Researcher: The target is a DUF1292 domain-containing protein from Tissierellia: MPEKHIFYDALGNEIEFVVKAKFNFDDQEYVALLPAKEIDALTYILKIEMNDDGEEVLVHVDDEELEEATDIYEEIIKNHLQ

The starting design is a 78-residue minibinder: SETVNFSVEVNGEIYDVEVELEEIEFKGRRFYVFVAYVEIDGEEYEQIFAFTAPKKKIYNKIKKSLFLWIYKIKKSLQ

Folding the sequences together gives this model.
Amino acid sequence: MPEKHIFYDALGNEIEFVVKAKFNFDDQEYVALLPAKEIDALTYILKIEMNDDGEEVLVHVDDEELEEATDIYEEIIKNHLQ
Amino acid sequence: SETVNFSVEVNGEIYDVEVELEEIEFKGRRFYVFVAYVEIDGEEYEQIFAFTAPKKKIYNKIKKSLFLWIYKIKKSLQ
């Protein structure tokens, strides 16, 4: 059973995501998310940061950083998928 | 790959975590990639992690990551 995370879309609907992987490089932590109810959905990559209350929050990754993080995620996950 | 077992304490409970650990080099970085498996309240959970870390420190980093992972699962079940 995978770890789950809940987001809300622009209409306020709950969108459930599966946490596919957690990884780091260059002192930044990332999480790869997949919509829980879609097999062919695209994977989302977000950064993990700590807020002032000491809680982990997920923040947007800009396009250049996203490209590198995506390359790393795809290489790492391919080695653990058939 | 190597299979290693960790005992992780979260909120006074001890969880036995099975970890399949592998070392991968990619784009000039050395990643320690592992898949962790744990049973919590009769449900099985798994998660993939990848870290760049010195070999001497990787087990401590794994244990910390497992603690946070289990902590979040337990919190979501409340």
């Amino acid at each position: 059973m995978p770890e789950k995370h809940i987001f809300y879309d622009a209409l306020g609907n709950e969108i459930e995501f599966v946490v596919k992987a957690k990884f780091n490089f260059d002192d930044q932590e990332y999480v790869a998310l997949l919509p829980a109810k879609e097999i062919d959905a695209l994977t989302y990559i977000l950064k993990i940061e700590m807020n002032d209350d000491g809680e982990e929050v997920l923040v947007h990754v800009d396009d250049e950083e996203l490209e590198e993080a995506t390359d790393i995620y795809e290489e790492i996950i391919k080695n653990h998928l058939q | 790959s190597e299979t290693v077992n960790f005992s992780v304490e979260v909120n006074g409970e001890i969880y036995d975590v099975e970890v399949e650990l592998e070392e991968i080099e990619f784009k000039g970085r050395r990643f320690y990639v592992f898949v962790a498996y744990v049973e919590i309240d009769g449900e099985e959970y798994e998660q993939i992690f990848a870290f760049t870390a010195p070999k001497k420190k990787i087990y401590n980093k794994i244990k910390k990551s497992l603690f946070l992972w289990i902590y979040k699962i337990k919190k979501s079940l409340q």

How does it sit?

Modeller: All structures and binding outcomes here are computed predictions, with no experimental measurement behind them. The binder's fourth strand pairs with a target strand, through backbone hydrogen bonds from I48 and A50 to target K22 and N24. Binder F26 and F31 lie against the target helix around I72, with salt bridges from binder K27 and R29 alongside. Binder E43 to Y45 meet target M1. This design is our first template, the one each candidate is built from and compared with until a better one replaces it.

Researcher: What does T52A do, in the loop after the fourth strand?

Modeller: Predicted affinity holds about level, and the template stays. Threonine bonds to target N24 through its backbone. Alanine also makes a backbone bond there and touches target F25, so the hydroxyl seems dispensable.

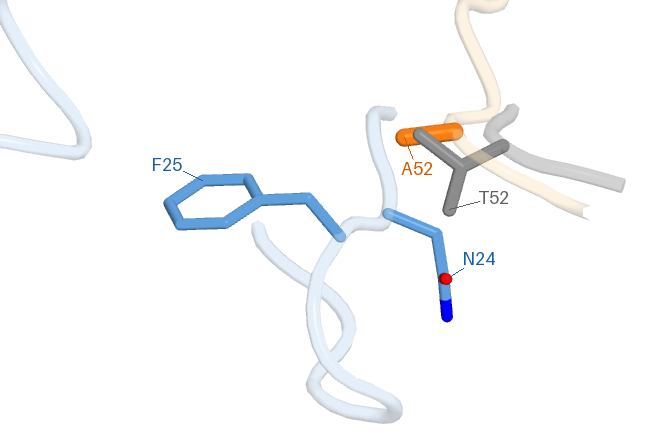
T52A beside target N24 and F25, with the old side chain gray, the new one orange and target residues blue. Each close-up shows one of several predicted models, with close polar atoms joined by dashes; some don't hold up in repeat predictions, and the text doesn't count them.

Researcher: And Q47L/W69N, in the fourth strand and the helix?

Modeller: Predicted affinity falls. Leucine loses glutamine's packing and hydrogen bond with target V19, while position 69 trades contact with target E3 for a hydrogen bond to target K22. Either mutation could be responsible.

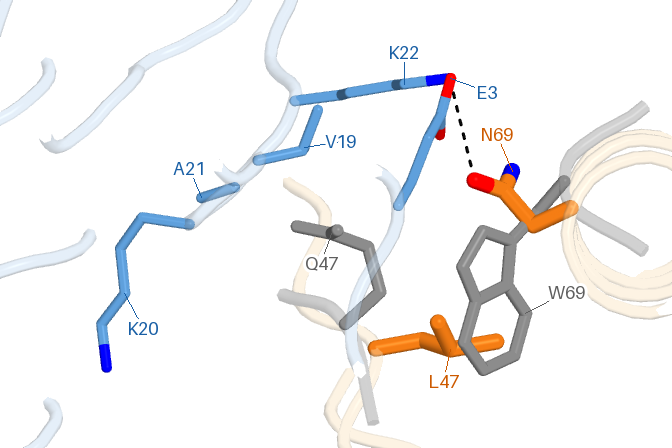
Q47L/W69N with target E3 and V19 to K22.

Researcher: What about K63Y, in the helix?

Modeller: The calculation is essentially indifferent, so lysine stays. Neither side chain makes lasting contact with the target.

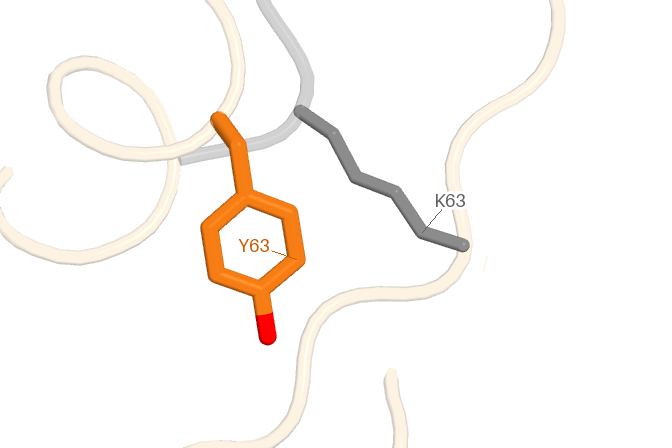
K63Y, with no target residue near enough to draw.

Researcher: E22S, in the second strand?

Modeller: Predicted affinity is about unchanged, and the mutation is not kept. Glutamate rests against target H80, which the shorter serine only grazes, suggesting that this contact contributes little.

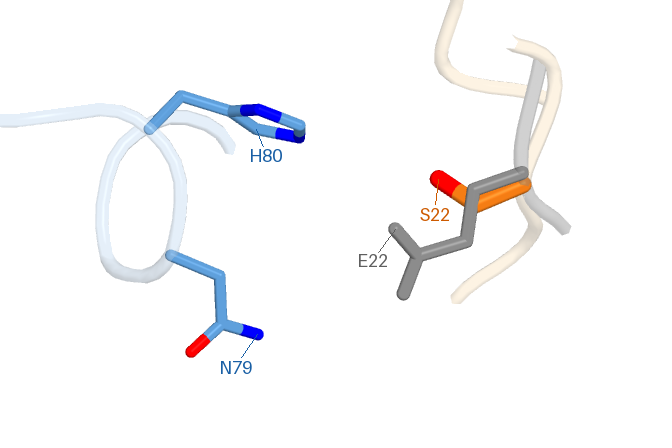
E22S near target N79 and H80.

Researcher: How does Q47G fare?

Modeller: It is disfavored by the calculation. Glycine has no side chain to lie against target V19 or bond to its backbone, and its flexibility may also loosen the binder strand.

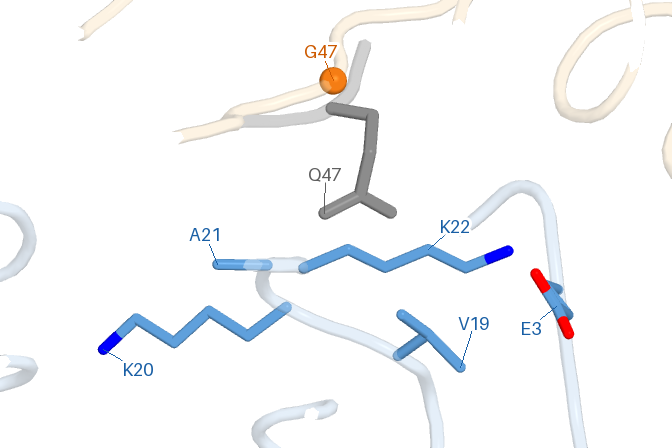
Q47G with target E3 and V19 to K22.

Researcher: And F26R, in the second strand?

Modeller: Predicted affinity falls. Arginine forms salt bridges with target D71 and E75 and reaches I76, but loses the ring's contact with target I72. That hydrophobic contact appears to be worth more than the new charge pairs.

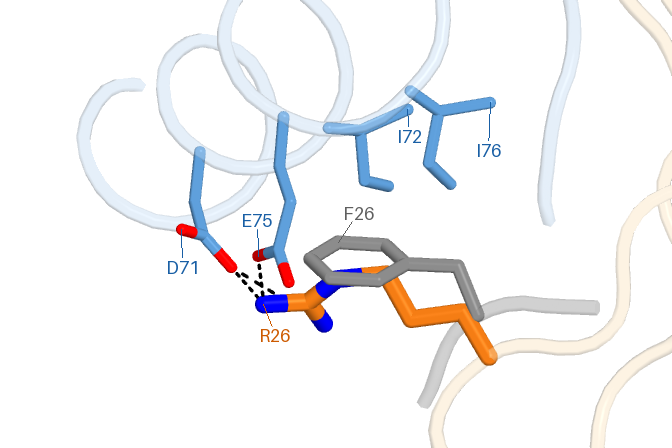
F26R against target D71, I72, E75 and I76.

Researcher: What happens with Q47E?

Modeller: The calculation disfavors it, and cannot place the binder reliably. Glutamate has glutamine's shape but lacks its hydrogen-bond donor, so losing the bond to the backbone of target V19 is a plausible cause.

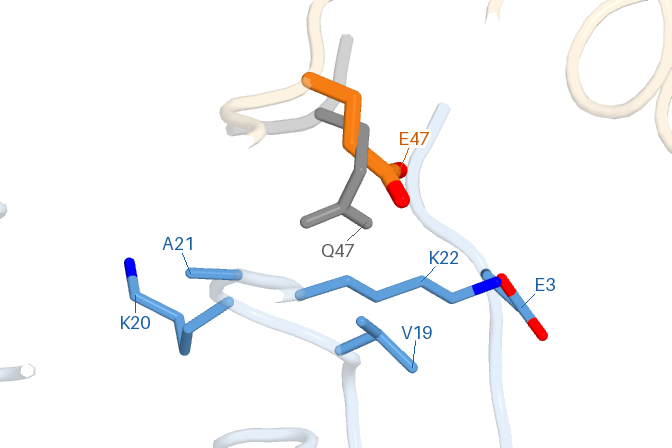
Q47E with target E3 and V19 to K22.

Researcher: And Q47Y/K72N, changing strand and helix together?

Modeller: Predicted affinity falls, and the binding geometry is uncertain. The candidate removes both the amide that bonds to target V19 and the charge that pairs with target E56, so their effects cannot be separated.

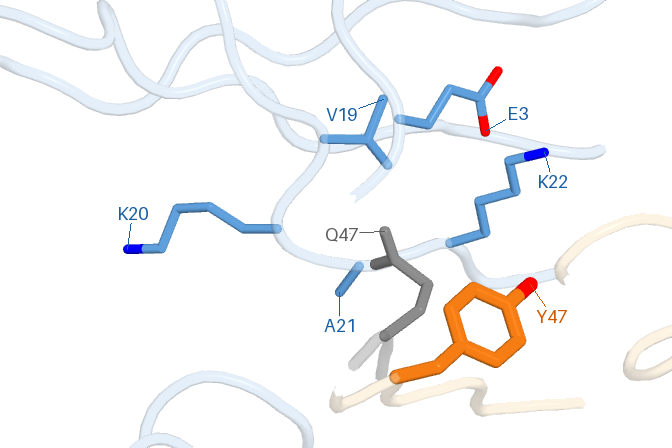
Q47Y with target E3 and V19 to K22.

Researcher: What of A50M, in the fourth strand?

Modeller: It is disfavored, with no dependable model of the complex. Alanine's backbone bonds to target K22 and N24, and I infer that such close pairing leaves little room for a long side chain.

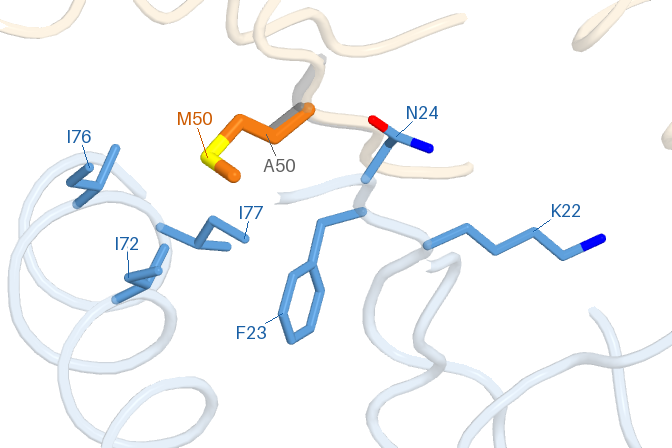
A50M among target K22, F23, N24, I72, I76 and I77.

Researcher: And A50V/L68Q?

Modeller: Predicted affinity falls here too, again without a trustworthy placement. Branched valine may crowd the same spot. However, L68 in the binder's helix, though it has no stable target contact, could matter for folding.

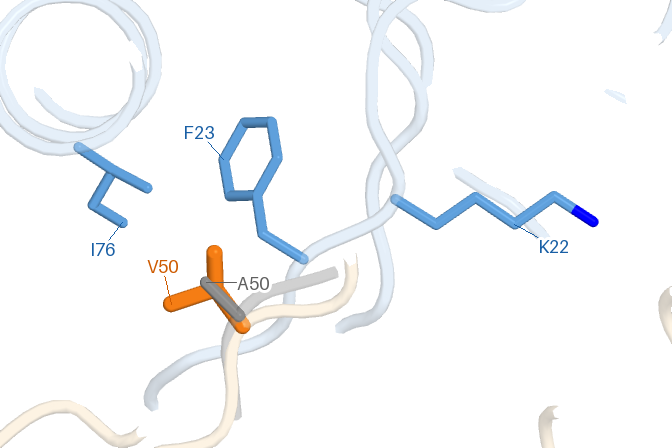
A50V laid onto the earlier design's pose, with target K22, F23 and I76.

Researcher: What does Y45W do, earlier in that strand?

Modeller: Predicted affinity rises sharply, and this candidate becomes the template. Tyrosine lies against target M1, whereas tryptophan covers both M1 and P2. Its larger ring probably buries more nonpolar surface at the target's N terminus. Other contacts shift too: binder F31 leaves target I76, and binder I48 leaves target I77.

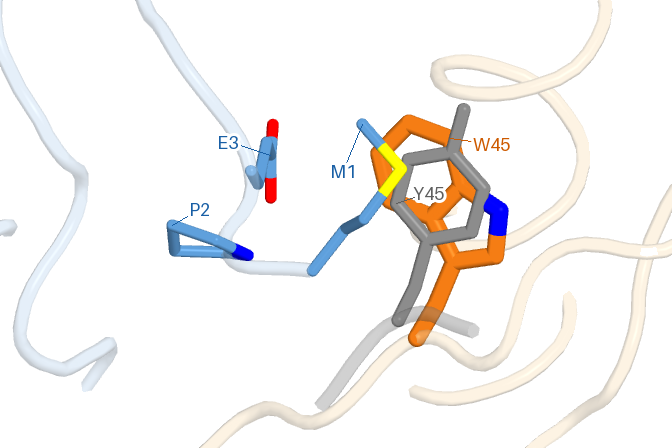
Y45W beside target M1, P2 and E3.

Researcher: With W45 in place, how about F49N, on the same strand?

Modeller: The calculation disfavors it. Both residues touch target K22, but small, polar asparagine probably covers the lysine's hydrocarbon stem less well. Binder I48 also loses its contact with target H80.

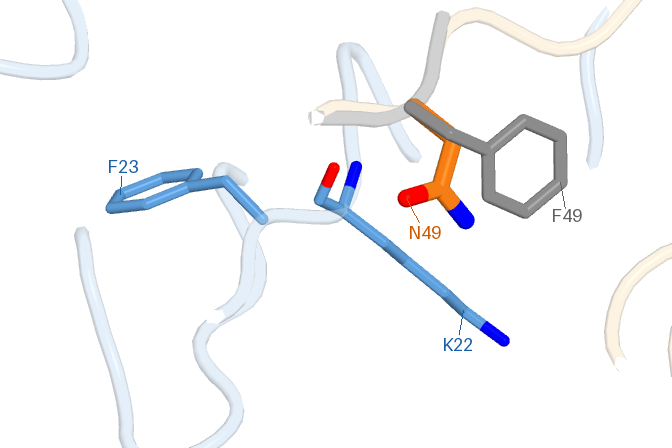
F49N with target K22 and F23.

Researcher: And F26Y?

Modeller: Predicted affinity falls. Tyrosine adds a hydrogen bond to target D71 but gives up target I72. As with arginine, a polar gain seems not to repay that loss.

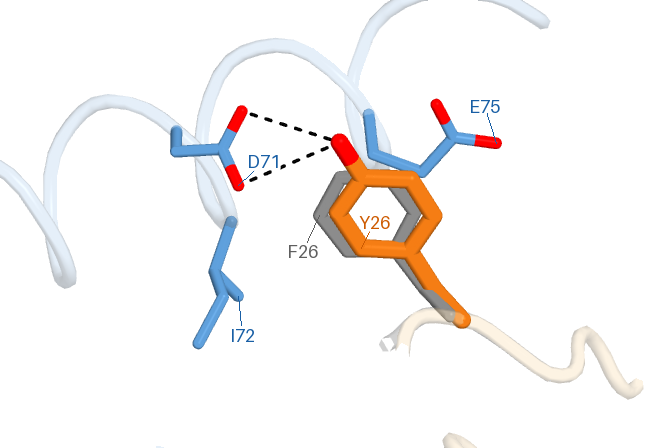
F26Y against target D71, I72 and E75.

Researcher: What about F49L/K72M?

Modeller: Predicted affinity falls steeply, and no reliable arrangement emerges. The candidate removes the aromatic ring beside target K22 and the charge that pairs with target E56. Either loss, or both, may matter.

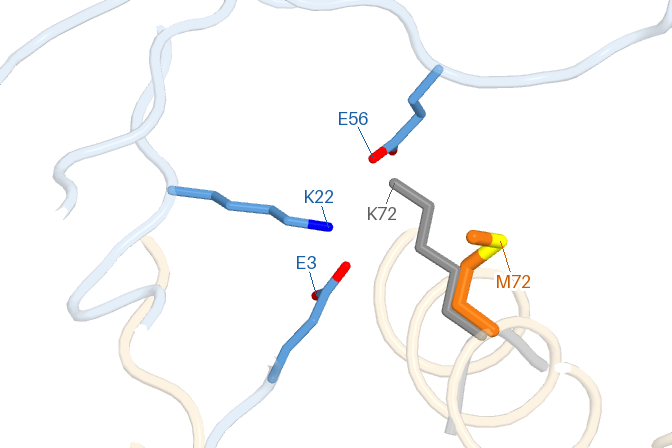
K72M with target E3, K22 and E56.

Researcher: And E46S/K72D, again in the fourth strand and helix?

Modeller: The pair is disfavored by the calculation. Position 46 loses its backbone bond to target M1. Position 72 loses its salt bridge to target E56 and only brushes M1. Aspartate may suit that acidic neighborhood poorly, but its effect is not isolated.

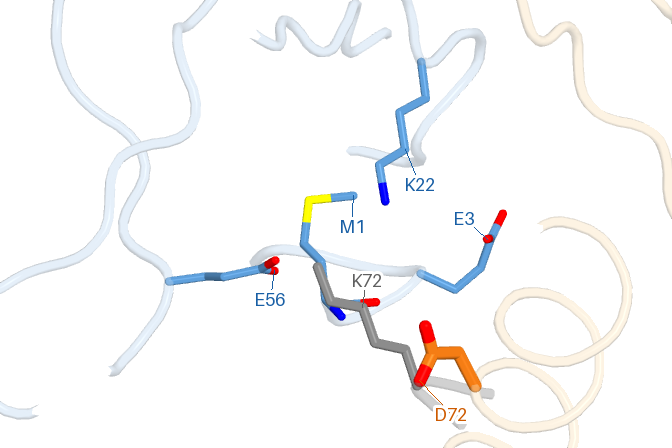
K72D with target M1, E3, K22 and E56.

Researcher: How does F49D compare with the template?

Modeller: It is strongly disfavored. Aspartate still touches target K22, so the contacts alone do not explain the size of the drop. Despite the nearby positive charge, this position seems to prefer a broad nonpolar surface, and aspartate is also a poor strand former.

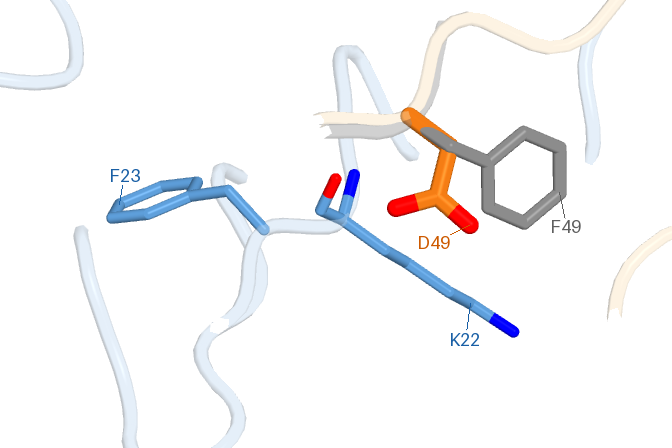
F49D with target K22 and F23.

Researcher: What about F26Y/W45Y?

Modeller: Predicted affinity falls. Y26 again bonds to target D71 and loses I72, while restoring Y45 gives up target P2. Both changes agree with the single-mutation comparisons, and the template keeps F26 and W45.

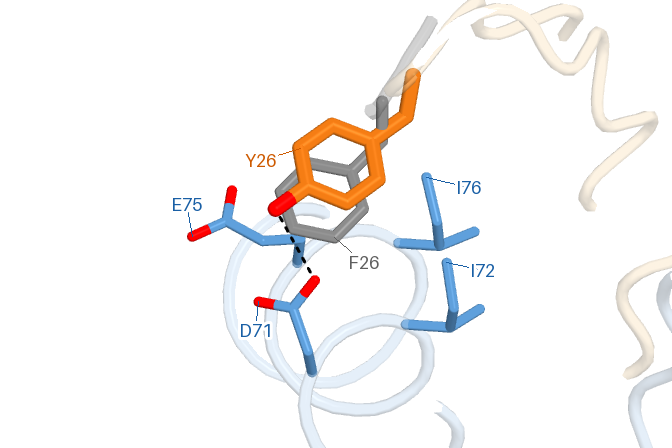
F26Y against target D71, I72, E75 and I76.

Researcher: And I24L/I48L, in the second and fourth strands?

Modeller: Predicted affinity rises, and both mutations enter the template. Position 24 moves from target N79 to E75 and I76. Position 48 keeps its contacts with target A21, K22 and H80 and adds I76. A salt bridge also appears between binder K61 and target E29. Leucine branches farther from the backbone than isoleucine and may fit this helix better, though neither mutation can be credited alone.

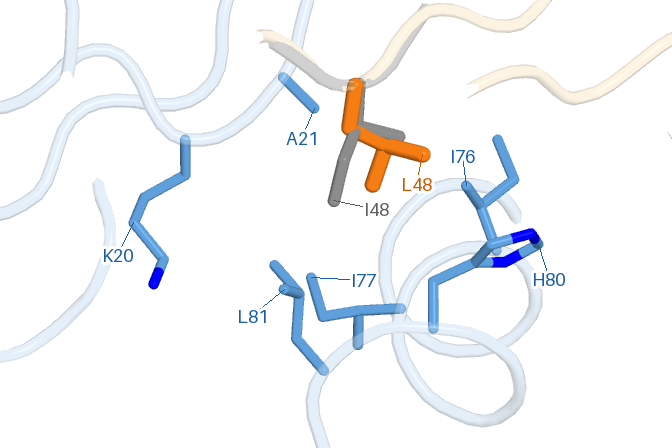
I48L among target K20, A21, I76, I77, H80 and L81.

Researcher: What does F51L do, at the end of the fourth strand?

Modeller: It is favored by the calculation and carried forward. Both side chains only skim target N24, so their contacts offer little explanation. Neighboring binder T52 rearranges its hydrogen bonding to N24, bringing in its side chain, which may contribute.

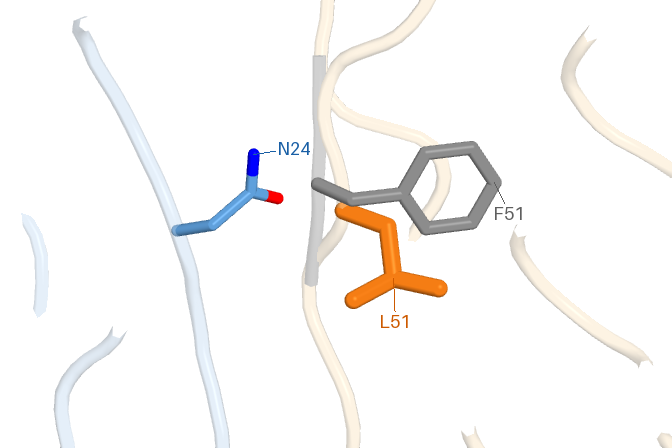
F51L beside target N24.

Researcher: Which design is best overall?

Modeller: The one carrying I24L/Y45W/I48L/F51L, with a confidently modelled interface and predicted affinity far above the start: SETVNFSVEVNGEIYDVEVELEELEFKGRRFYVFVAYVEIDGEEWEQLFALTAPKKKIYNKIKKSLFLWIYKIKKSLQ

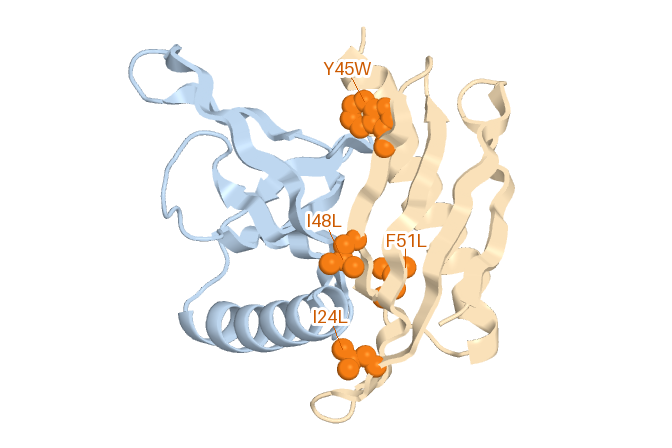
The final complex, with the target pale blue, the binder pale orange and side chains that differ from the start as orange spheres.

Researcher: So what does this target want from a binder?

Modeller: The predictions favor a binder strand paired with the backbone of target K22 and N24. Along it, they prefer tryptophan at 45 to cover target M1 and P2, glutamine at 47 to bond to target V19, phenylalanine at 49 against target K22, a small alanine at 50, and leucine over phenylalanine at 51.

Against the target helix they favor hydrophobic side chains: phenylalanine at binder 26 on target I72, and leucines at binder 24 and 48, taken together, on target I76. Lysine at binder 72 seems worth keeping near target E3 and E56, though that evidence comes only from paired mutations.

The predictions argue against replacing binder Q47, enlarging A50, putting a small polar or acidic residue at 49, or trading the packing of F26 for polar bonds.